# Mutating a minibinder against a Leptospira DUF4274 protein

The starting design was an 82-residue minibinder that laid two helices against a DUF4274 domain-containing protein from Leptospira. All structures and binding outcomes described here were computed rather than measured.

Target sequence: MKNLPFPIDRLAFIEAYFSSSAFGPIQRNSFEELKNSLELHYALLEYDWDGGMKFVRWVAESPLCDLGTALVIYWKMCPSFYTQFQNEHEAKLEGENVRENFIFLKELESRILGKEFQSENIQYDPANDETNDCFLHDEETGKWKIPDLLKRPNQGKPFPQFAFFEDVYSTEEFRALFQKYESEERRINFSETTLV

Starting binder sequence: FFFFFSVDGDGDDDDNNRRFHNALILHKIIRALERIVEILDFLERVEENPDDEDEGLHFKVFMAKKHKVRLIKRVKLLMKLL

Computed backbone of the complex, before any changes:
């Protein structure tokens, strides 16, 4: 078996509750069951950002948020869009949601520069992430520059890419655990619907 | 559709596990494609209403285009696992 970042049971839990396979929206109680920085990081990687910024803010505010996880958030927000705004008031002209995201981005940037995370064990390299469209747009017409430190890989161990887990997904152990957690997730969402 | 992941058989477990793996990957692909279609529909409506003053429209258009590119790349990566 490959050297997994967490047990197969936890992989199945995260796939059932936090990925596009989930039946309903991510519940706060489910989020609070993530046990460490590696689980939190994977949940963020599997998260569909069309679900909005609520989950992303939970991740960034968690004491389990690793520096590498914060870097993933920073770059997935496309900071090059926000360099056009001198401050939150200029961002507000685009919209209140844009103002809120500008504030969040700049606070996250400050925390990354200040190393204000309880762990720094996960490496993220924005230049070596094929899904990071925003890195290659370093030619900003911006009112501020993305700090060079955020453009380089932080210290830590790279998190495995999705293909690393492929062999696990074809095991009987994973299938049984995933089906168990999928049933639990669906029951929670049906219960939430009917209790209203 | 909901029974897709509730497959259980007394047959060959390797065959069931392979079918489950393929079903999981295919589900992820289908969800990504559905979101791409929703983004394309959104972008078309924006082009049809160029004077729309909806709050944050410039941001929504920018992020929708970025998300579409990311989803296309994700579909390509997932297709390699089938």
């Amino acid at each position: 078996m490959k050297n997994l970042p967490f047990p197969i049971d936890r992989l199945a839990f995260i796939e059932a509750y936090f990925s596009s396979s989930a039946f309903g929206p991510i519940q706060r109680n489910s989020f609070e069951e993530l046990k460490n920085s590696l689980e939190l990081h994977y949940a963020l990687l599997e998260y569909d950002w069309d679900g909005g910024m609520k989950f992303v803010r939970w991740v960034a505010e968690s004491p389990l948020c690793d520096l590498g996880t914060a870097l993933v958030i920073y770059w997935k927000m496309c900071p090059s869009f926000y360099t056009q705004f001198q401050n939150e008031h200029e961002a507000k002209l685009e919209g209140e949601n844009v103002r809120e995201n500008f504030i969040f981005l700049k606070e996250l940037e400050s925390r990354i520069l200040g190393k204000e995370f309880q762990s720094e064990n996960i490496q993220y390299d924005p230049a070596n992430d094929e899904t990071n469209d925003c890195f290659l747009h370093d030619e900003e017409t911006g009112k501020w520059k993305i700090p060079d430190l955020l453009k380089r890989p932080n210290q830590g161990k790279p998190f495995p890419q999705f293909a690393f887990f492929e062999d696990v997904y074809s095991t009987e152990e994973f299938r049984a655990l995933f089906q168990k957690y999928e049933s639990e997730e669906r029951r929670i969402n049906f219960s939430e619907t009917t209790l209203v | 559709f909901f029974f897709f992941f509730s497959v259980d058989g007394d047959g060959d477990d390797d065959d069931n596990n392979r079918r489950f793996h393929n079903a999981l990957i295919l589900h992820k692909i289908i969800r990504a494609l559905e979101r791409i279609v929703e983004i394309l529909d959104f972008l078309e409506r924006v082009e049809e209403n160029p004077d729309d003053e909806d709050e944050g429209l410039h941001f929504k258009v920018f992020m929708a285009k970025k998300h579409k590119v990311r989803l296309i790349k994700r579909v390509k990566l997932l297709m390699k696992l089938l």

On the binder's first helix, Asn17, Phe20, His21 and Leu24 lay along the target's stretch from Tyr169 to Phe178, while Lys28 formed salt bridges with target Glu15 and Glu46. The connecting loop ran past target Glu94 to Glu96. On the second helix, His58, Phe59 and Phe62 gathered around target Phe81, and Lys73 and Arg74 paired with target Asp133 and Glu46, respectively.

Each mutant was made from the running best, initially this design, and compared with it.

## Val7His

Binder Val7, in the N-terminal loop, only grazed target Arg175. The binder bearing Val7His was predicted to perform like the running best, and the mutation was not kept.

Histidine made the same marginal contact, suggesting that this position contributed little. A salt bridge appeared elsewhere, between binder Lys66 and target Asp133, without evident benefit.

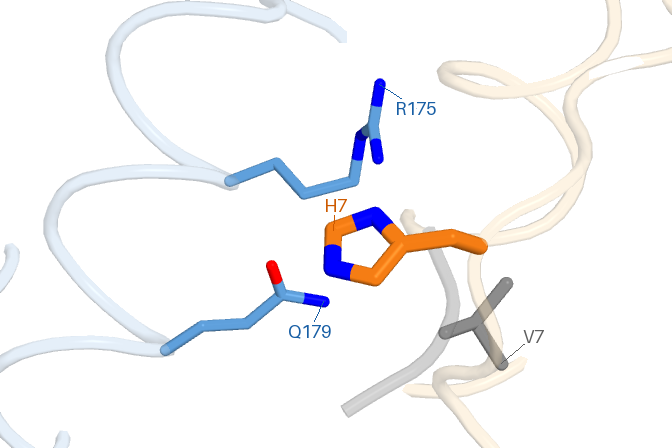
Val7His near target Arg175 and Gln179, with the old side chain in gray, the new one in orange and target residues in blue. These views use one predicted model apiece and draw its polar contacts as dashes; the discussion ignores those that don't recur across predictions.

## Gly56Tyr

Binder Gly56, in the connecting loop, shared a backbone-to-backbone hydrogen bond with target Glu94. With Gly56Tyr, the complex was predicted to be far looser than with the running best, and glycine stayed.

The mutant could not be placed reliably on the target. A bulky ring may have been hard to accommodate where the two backbones ran so close.

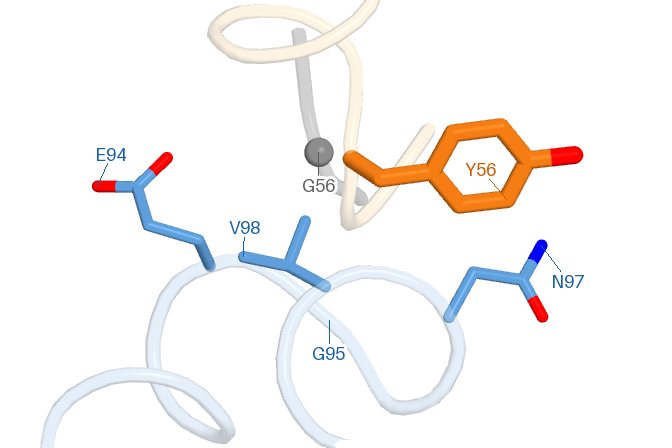
Gly56Tyr beside target Glu94, Gly95, Asn97 and Val98.

## Phe5Leu and Leu24Glu

Binder Phe5, in the N-terminal loop, hydrogen-bonded through its backbone to target Gln179, and Leu24 on the first helix rested against target Tyr169. Introduced into the running best, Phe5Leu and Leu24Glu produced a large loss in predicted binding and were discarded.

No dependable model of the complex emerged. Burying a carboxylate against an aromatic surface is a plausible cost, although the two mutations were not separated.

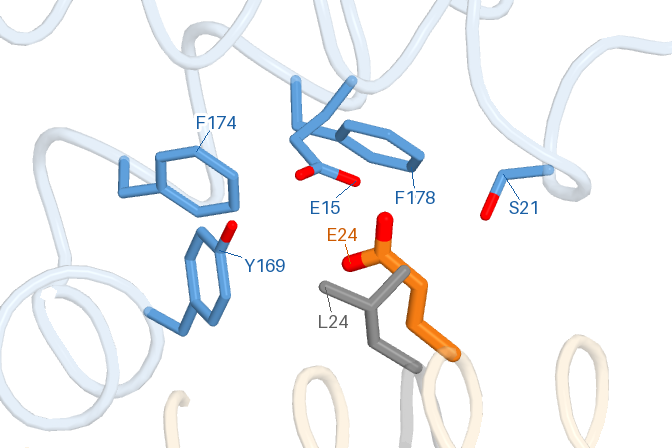
Leu24Glu, with the mutant laid onto the earlier design's pose, near target Glu15, Tyr169 and Phe174.

## Asn17Trp and Arg31Leu

On the binder's first helix, Asn17 touched target Ser170, Thr171 and Glu172 and hydrogen-bonded to Arg175, while binder Arg31 met target Ser20. The binder bearing Asn17Trp and Arg31Leu was predicted to underperform the running best by a wide margin, so neither was kept.

Its position on the target was uncertain. Tryptophan may have crowded a small polar site, or leucine may have suited the target's serine poorly.

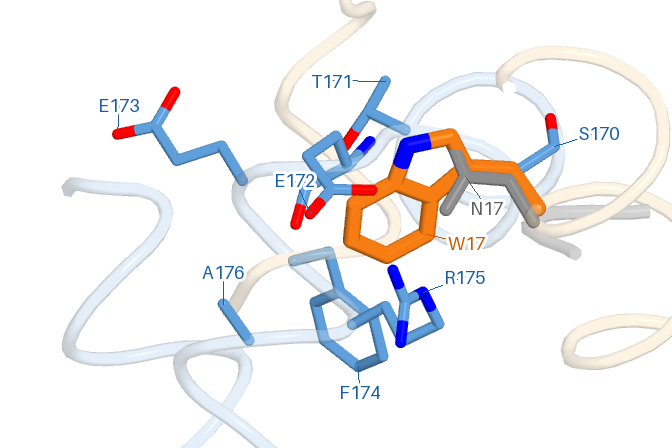
Asn17Trp, with the mutant superimposed on the earlier design's pose, beside target Ser170 through Ala176.

## Phe20Asn and Lys66Gly

Phe20 on the binder's first helix nestled against target Phe174, Arg175 and Phe178. Lys66 on its second helix lay against target Cys78, Asp133 and Cys134. The complex carrying Phe20Asn and Lys66Gly was predicted to be much looser, and the pair was dropped.

There was no trustworthy arrangement to inspect. Both mutations removed packing surface, and glycine also tends to destabilize helices, so either could have been responsible.

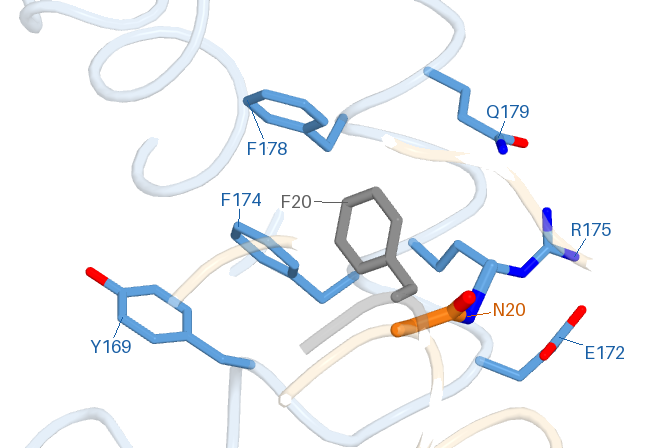
Phe20Asn among target Tyr169, Phe174, Arg175 and Phe178.

## Phe62Val

Binder Phe62, on the second helix, contacted target Cys78 and Phe81. Introduced into the running best, Phe62Val produced a loss in predicted binding and was not retained.

Valine still touched target Phe81 but no longer reached Cys78. Binder His58 also lost its contact with target Phe81 and its backbone hydrogen bond to Glu94. A short, branched side chain probably left this patch underfilled.

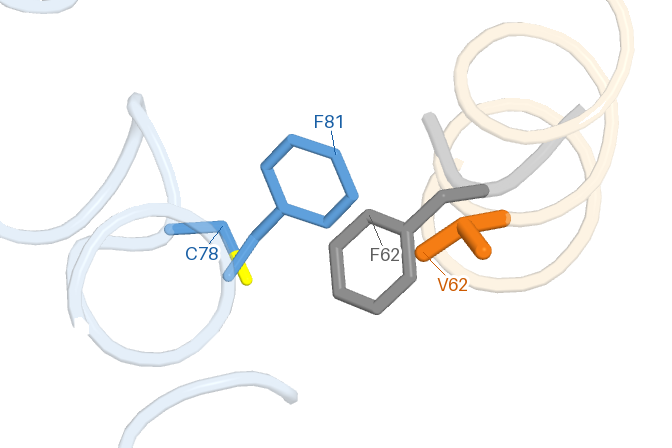
Phe62Val beside target Cys78 and Phe81.

## Phe62Leu

The same binder ring, against target Cys78 and Phe81, was next changed to leucine. The binder bearing Phe62Leu was predicted to fall far short of the running best, and phenylalanine remained.

No reliable binding geometry was found. Together with the valine mutant, this suggested that hydrophobicity alone could not replace a flat aromatic ring. Why leucine fared worse than the smaller valine was unclear.

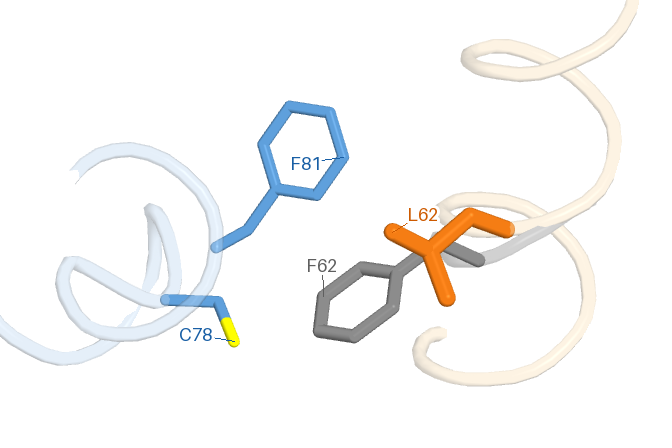
Phe62Leu facing target Cys78 and Phe81.

## Phe5Val and Val69Thr

The backbone of binder loop residue Phe5 bonded to target Gln179, and Val69 on the second helix touched target Asp133. With Phe5Val and Val69Thr, the complex was expected to be far looser, and both were set aside.

The model was too uncertain to reveal new contacts. Threonine resembles valine in shape but is more polar; whether that or the smaller loop residue mattered remained unresolved.

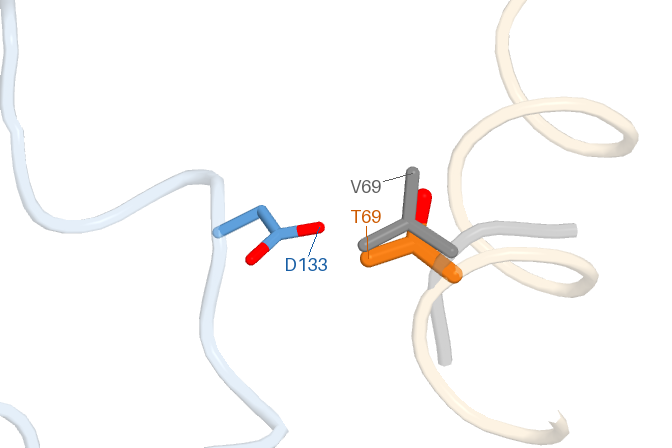
Val69Thr next to target Asp133.

## Phe5Leu and Asn17Asp

Binder Phe5 made its backbone bond to target Gln179, while binder Asn17 lay against target Ser170 to Glu172 and bonded to Arg175. Introducing Phe5Leu and Asn17Asp lowered predicted binding, so the running best stood.

Binder Leu5 now touched target Phe178 in place of the backbone bond. Binder Asp17 kept target Ser170 and Thr171 and formed a salt bridge with Arg175, but lost Glu172. Repulsion from that glutamate may have offset the bridge, though the loop mutation could also have contributed.

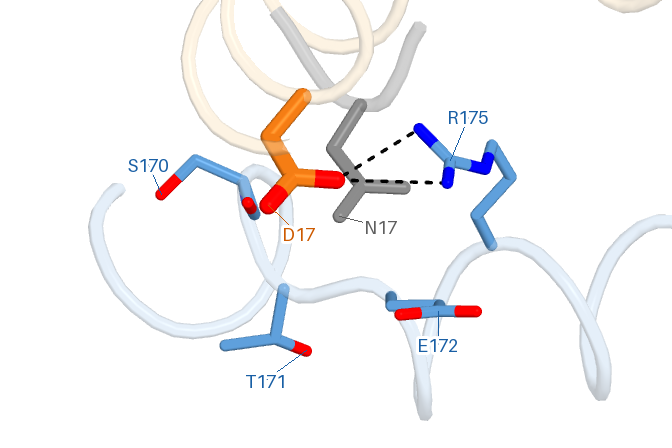
Asn17Asp among target Ser170, Thr171, Glu172 and Arg175.

## Phe1Met and Phe62Tyr

Phe1, at the binder's N-terminus, had no lasting contact with the target, whereas binder Phe62 sat against target Cys78 and Phe81. The binder bearing Phe1Met and Phe62Tyr was predicted to outperform the running best and took its place.

Met1 likewise found no steady partner, and Tyr62 kept both contacts, so the contacts did not explain the gain. Tyrosine, which preserved the ring and added a hydroxyl at the interface, seemed the likelier contributor, but neither mutation was tested alone.

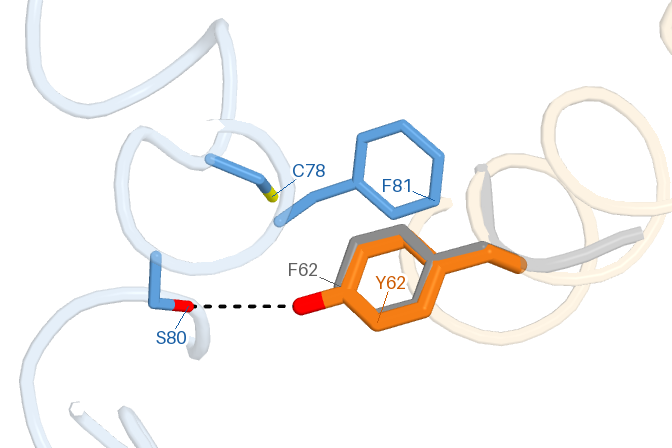
Phe62Tyr beside target Cys78, Ser80 and Phe81.

## Leu78Ile

Binder Leu78, near the end of the second helix, leaned on target Phe162. The complex carrying Leu78Ile was predicted to be about as tight as that of the running best, and leucine was retained.

Isoleucine only brushed the target ring, suggesting that some loosening of this contact was tolerable.

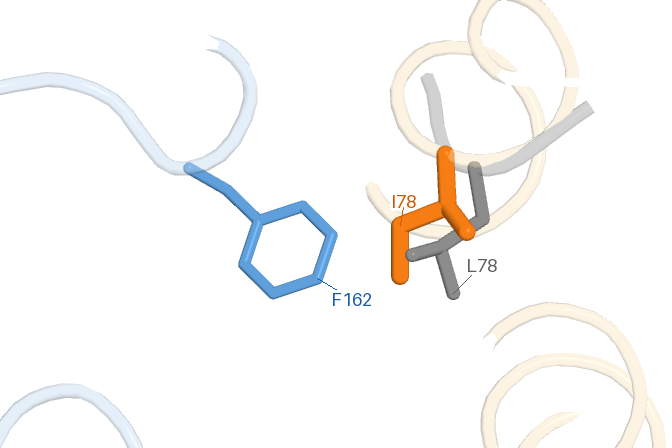
Leu78Ile next to target Phe162.

## Asn17Tyr and Leu78Tyr

Binder Asn17 contacted target Ser170 to Glu172 and bonded to Arg175, and binder Leu78 touched target Phe162. Together, Asn17Tyr and Leu78Tyr produced a loss in computed binding and were not carried forward.

Tyr17 kept target Ser170 and Glu172 but lost Thr171 and the bond to Arg175, while binder Tyr78 still met target Phe162. Binder Arg74 gained a hydrogen bond to the backbone of target Leu45 but also came close to the target's positive Lys76. The lost bond or the new repulsion might explain the decline.

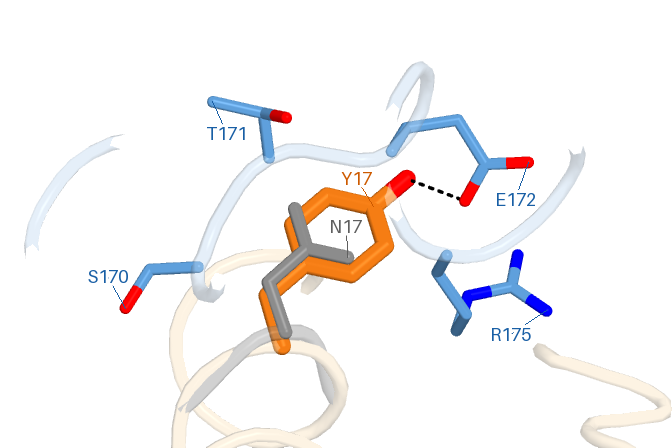
Asn17Tyr among target Ser170, Thr171, Glu172 and Arg175.

## Phe59Glu

Binder Phe59, early in the second helix, lay against target Phe81 and Val98. The binder bearing Phe59Glu was predicted to outperform the running best and became the new one.

Glutamate kept both contacts, added target Tyr82, and hydrogen-bonded to Tyr82 and Asn101. Its methylene groups apparently supplied enough packing while its carboxylate reached polar groups that a phenyl ring could not satisfy. Nearby, binder His58 gained a hydrogen bond to target Glu94, and binder Met63 gained contacts with target Met77 and Phe81. A site that looks hydrophobic can still offer hydrogen-bond partners.

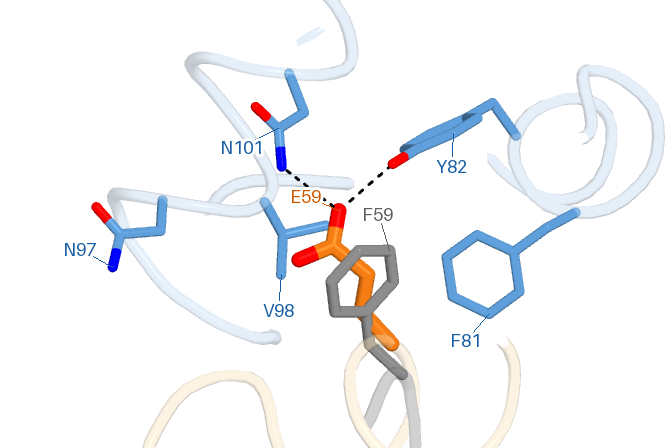
Phe59Glu among target Phe81, Tyr82, Val98 and Asn101.

## His58Arg

Binder His58, on the second helix, touched target Phe81 and Glu94 and hydrogen-bonded to the latter. With His58Arg, the complex was predicted to be about as tight as before, so histidine stayed.

Arginine formed a salt bridge with target Glu94 and a hydrogen bond to Gln84, but gave up Phe81. The polar gains may simply have balanced the lost ring contact.

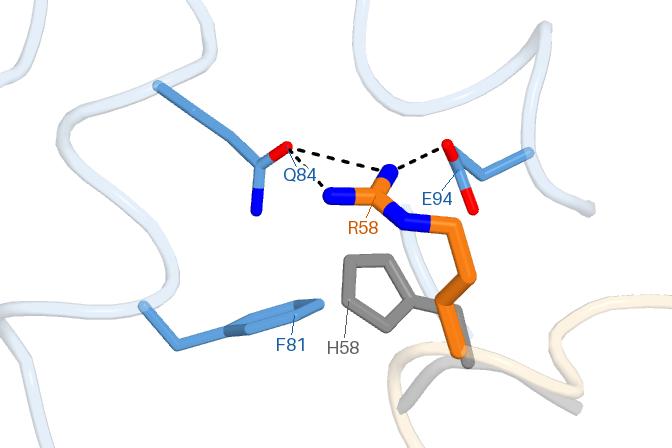
His58Arg near target Phe81, Gln84 and Glu94.

## Gly56Asp and His67Arg

Binder loop residue Gly56 made its backbone bond to target Glu94. His67, on the binder's second helix, touched target Asp50 and hydrogen-bonded to it and Asp48. Introducing Gly56Asp and His67Arg produced no net change in predicted binding, and neither was adopted.

Asp56 kept the backbone bond, touched target Gly95, Asn97 and Val98, and added hydrogen bonds to the backbone of Glu96 through Val98 and to the Asn97 side chain. Binder Arg67 met target Trp49 and formed a salt bridge with Asp50, but lost Asp48. Binder Glu59 also lost its packing against target Tyr82. These losses, with the cost of stripping water from charged groups, may have cancelled the new bonds.

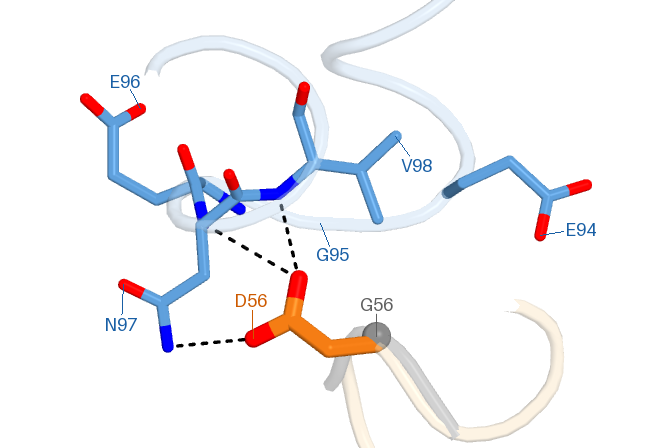
Gly56Asp beside target Glu94 through Val98.

## Asn16Asp

Binder Asn16, on the first helix, was only just in reach of target Arg175. The binder bearing Asn16Asp was predicted to perform like the running best, which was left unchanged.

Aspartate remained at the fringe and formed no salt bridge. An opposite charge nearby was apparently not enough without suitable geometry.

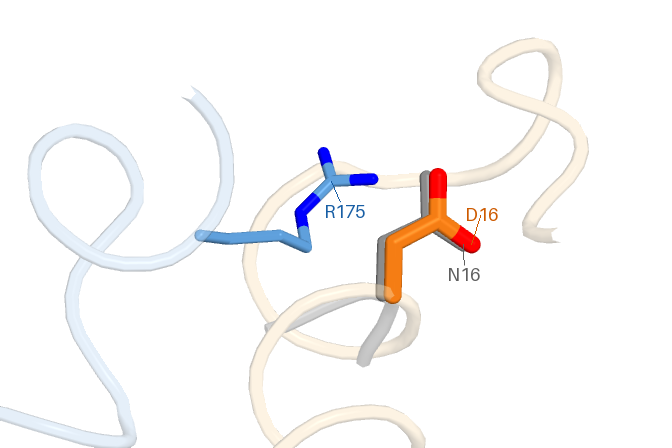
Asn16Asp near target Arg175.

## Phe20Asn

Binder Phe20, against target Phe174, Arg175 and Phe178, was now mutated on its own. The complex carrying Phe20Asn was predicted to be looser than with the running best, and the mutation was rejected.

Asparagine retained only target Arg175. Binder His21 also lost target Tyr169, and binder His67 lost its hydrogen bond to target Asp50. A small amide probably could not replace a ring packed against two target phenylalanines.

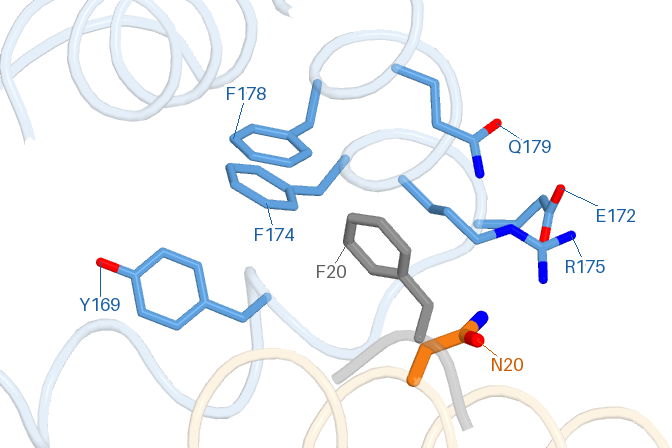
Phe20Asn facing target Phe174, Arg175 and Phe178.

## Gly56Met

In the binder's connecting loop, Gly56 still bonded to the backbone of target Glu94. Introduced into the running best, Gly56Met produced a loss in predicted binding and was not kept.

Methionine preserved the bond and added a contact with target Asn97, so the contacts did not account for the loss. Perhaps a side chain strained this loop, a cost that aspartate could repay with hydrogen bonds but methionine and tyrosine could not.

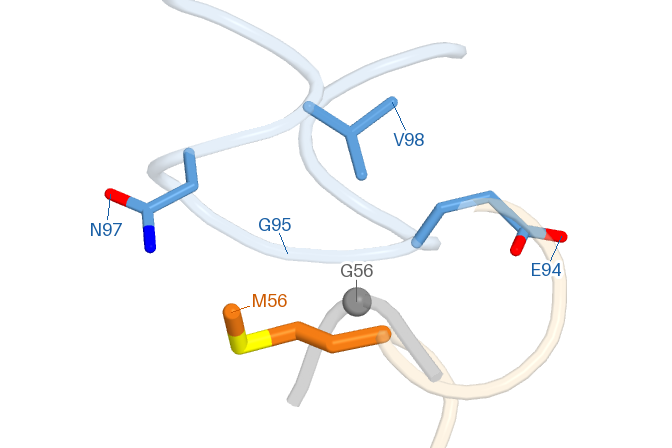
Gly56Met beside target Glu94, Gly95, Asn97 and Val98.

## The final design: Phe1Met, Phe59Glu and Phe62Tyr

The best design overall carried these three mutations and was predicted to bind far better than the start.

Final binder sequence: MFFFFSVDGDGDDDDNNRRFHNALILHKIIRALERIVEILDFLERVEENPDDEDEGLHEKVYMAKKHKVRLIKRVKLLMKLL

Its interface was modelled with confidence. In that model, binder Tyr62 also hydrogen-bonded to target Asp138, a possible role for its hydroxyl, and binder Lys66 formed salt bridges with target Asp133 and Asp138.

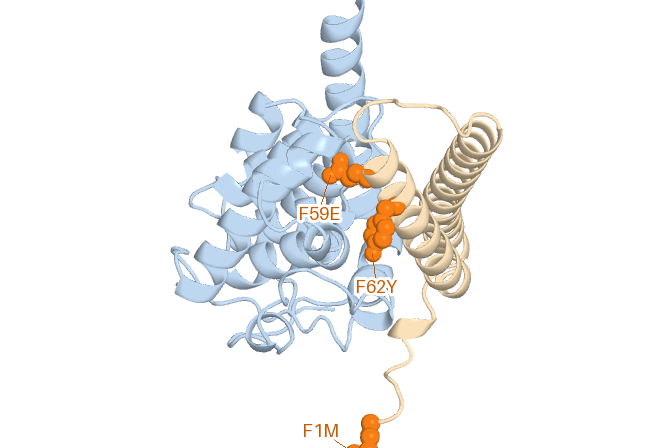
The final complex, with the target in pale blue, the binder in pale orange and the side chains from Phe1Met, Phe59Glu and Phe62Tyr as orange spheres.

## What this target wants from a binder

The predictions favored aromatic rings at two binder positions: phenylalanine at 20, against target Phe174 and Phe178, and a ring at 62, tyrosine in the best design, against target Cys78 and Phe81. The clearest single gain was glutamate at binder position 59, bonding to target Tyr82 and Asn101.

The favored design also kept a small, neutral Asn17, a hydrophobic Leu24 and a long, basic Lys66, though these were only mutated alongside other positions. Binder Lys28, Arg35 and Arg74 paired with target carboxylates but went untested.

The predictions argued against valine or leucine at binder position 62, a small polar residue at 20, and bulky side chains in place of Gly56. They gave no reward for the fringe mutations at 7 and 16, or for new salt bridges that came at the expense of existing contacts.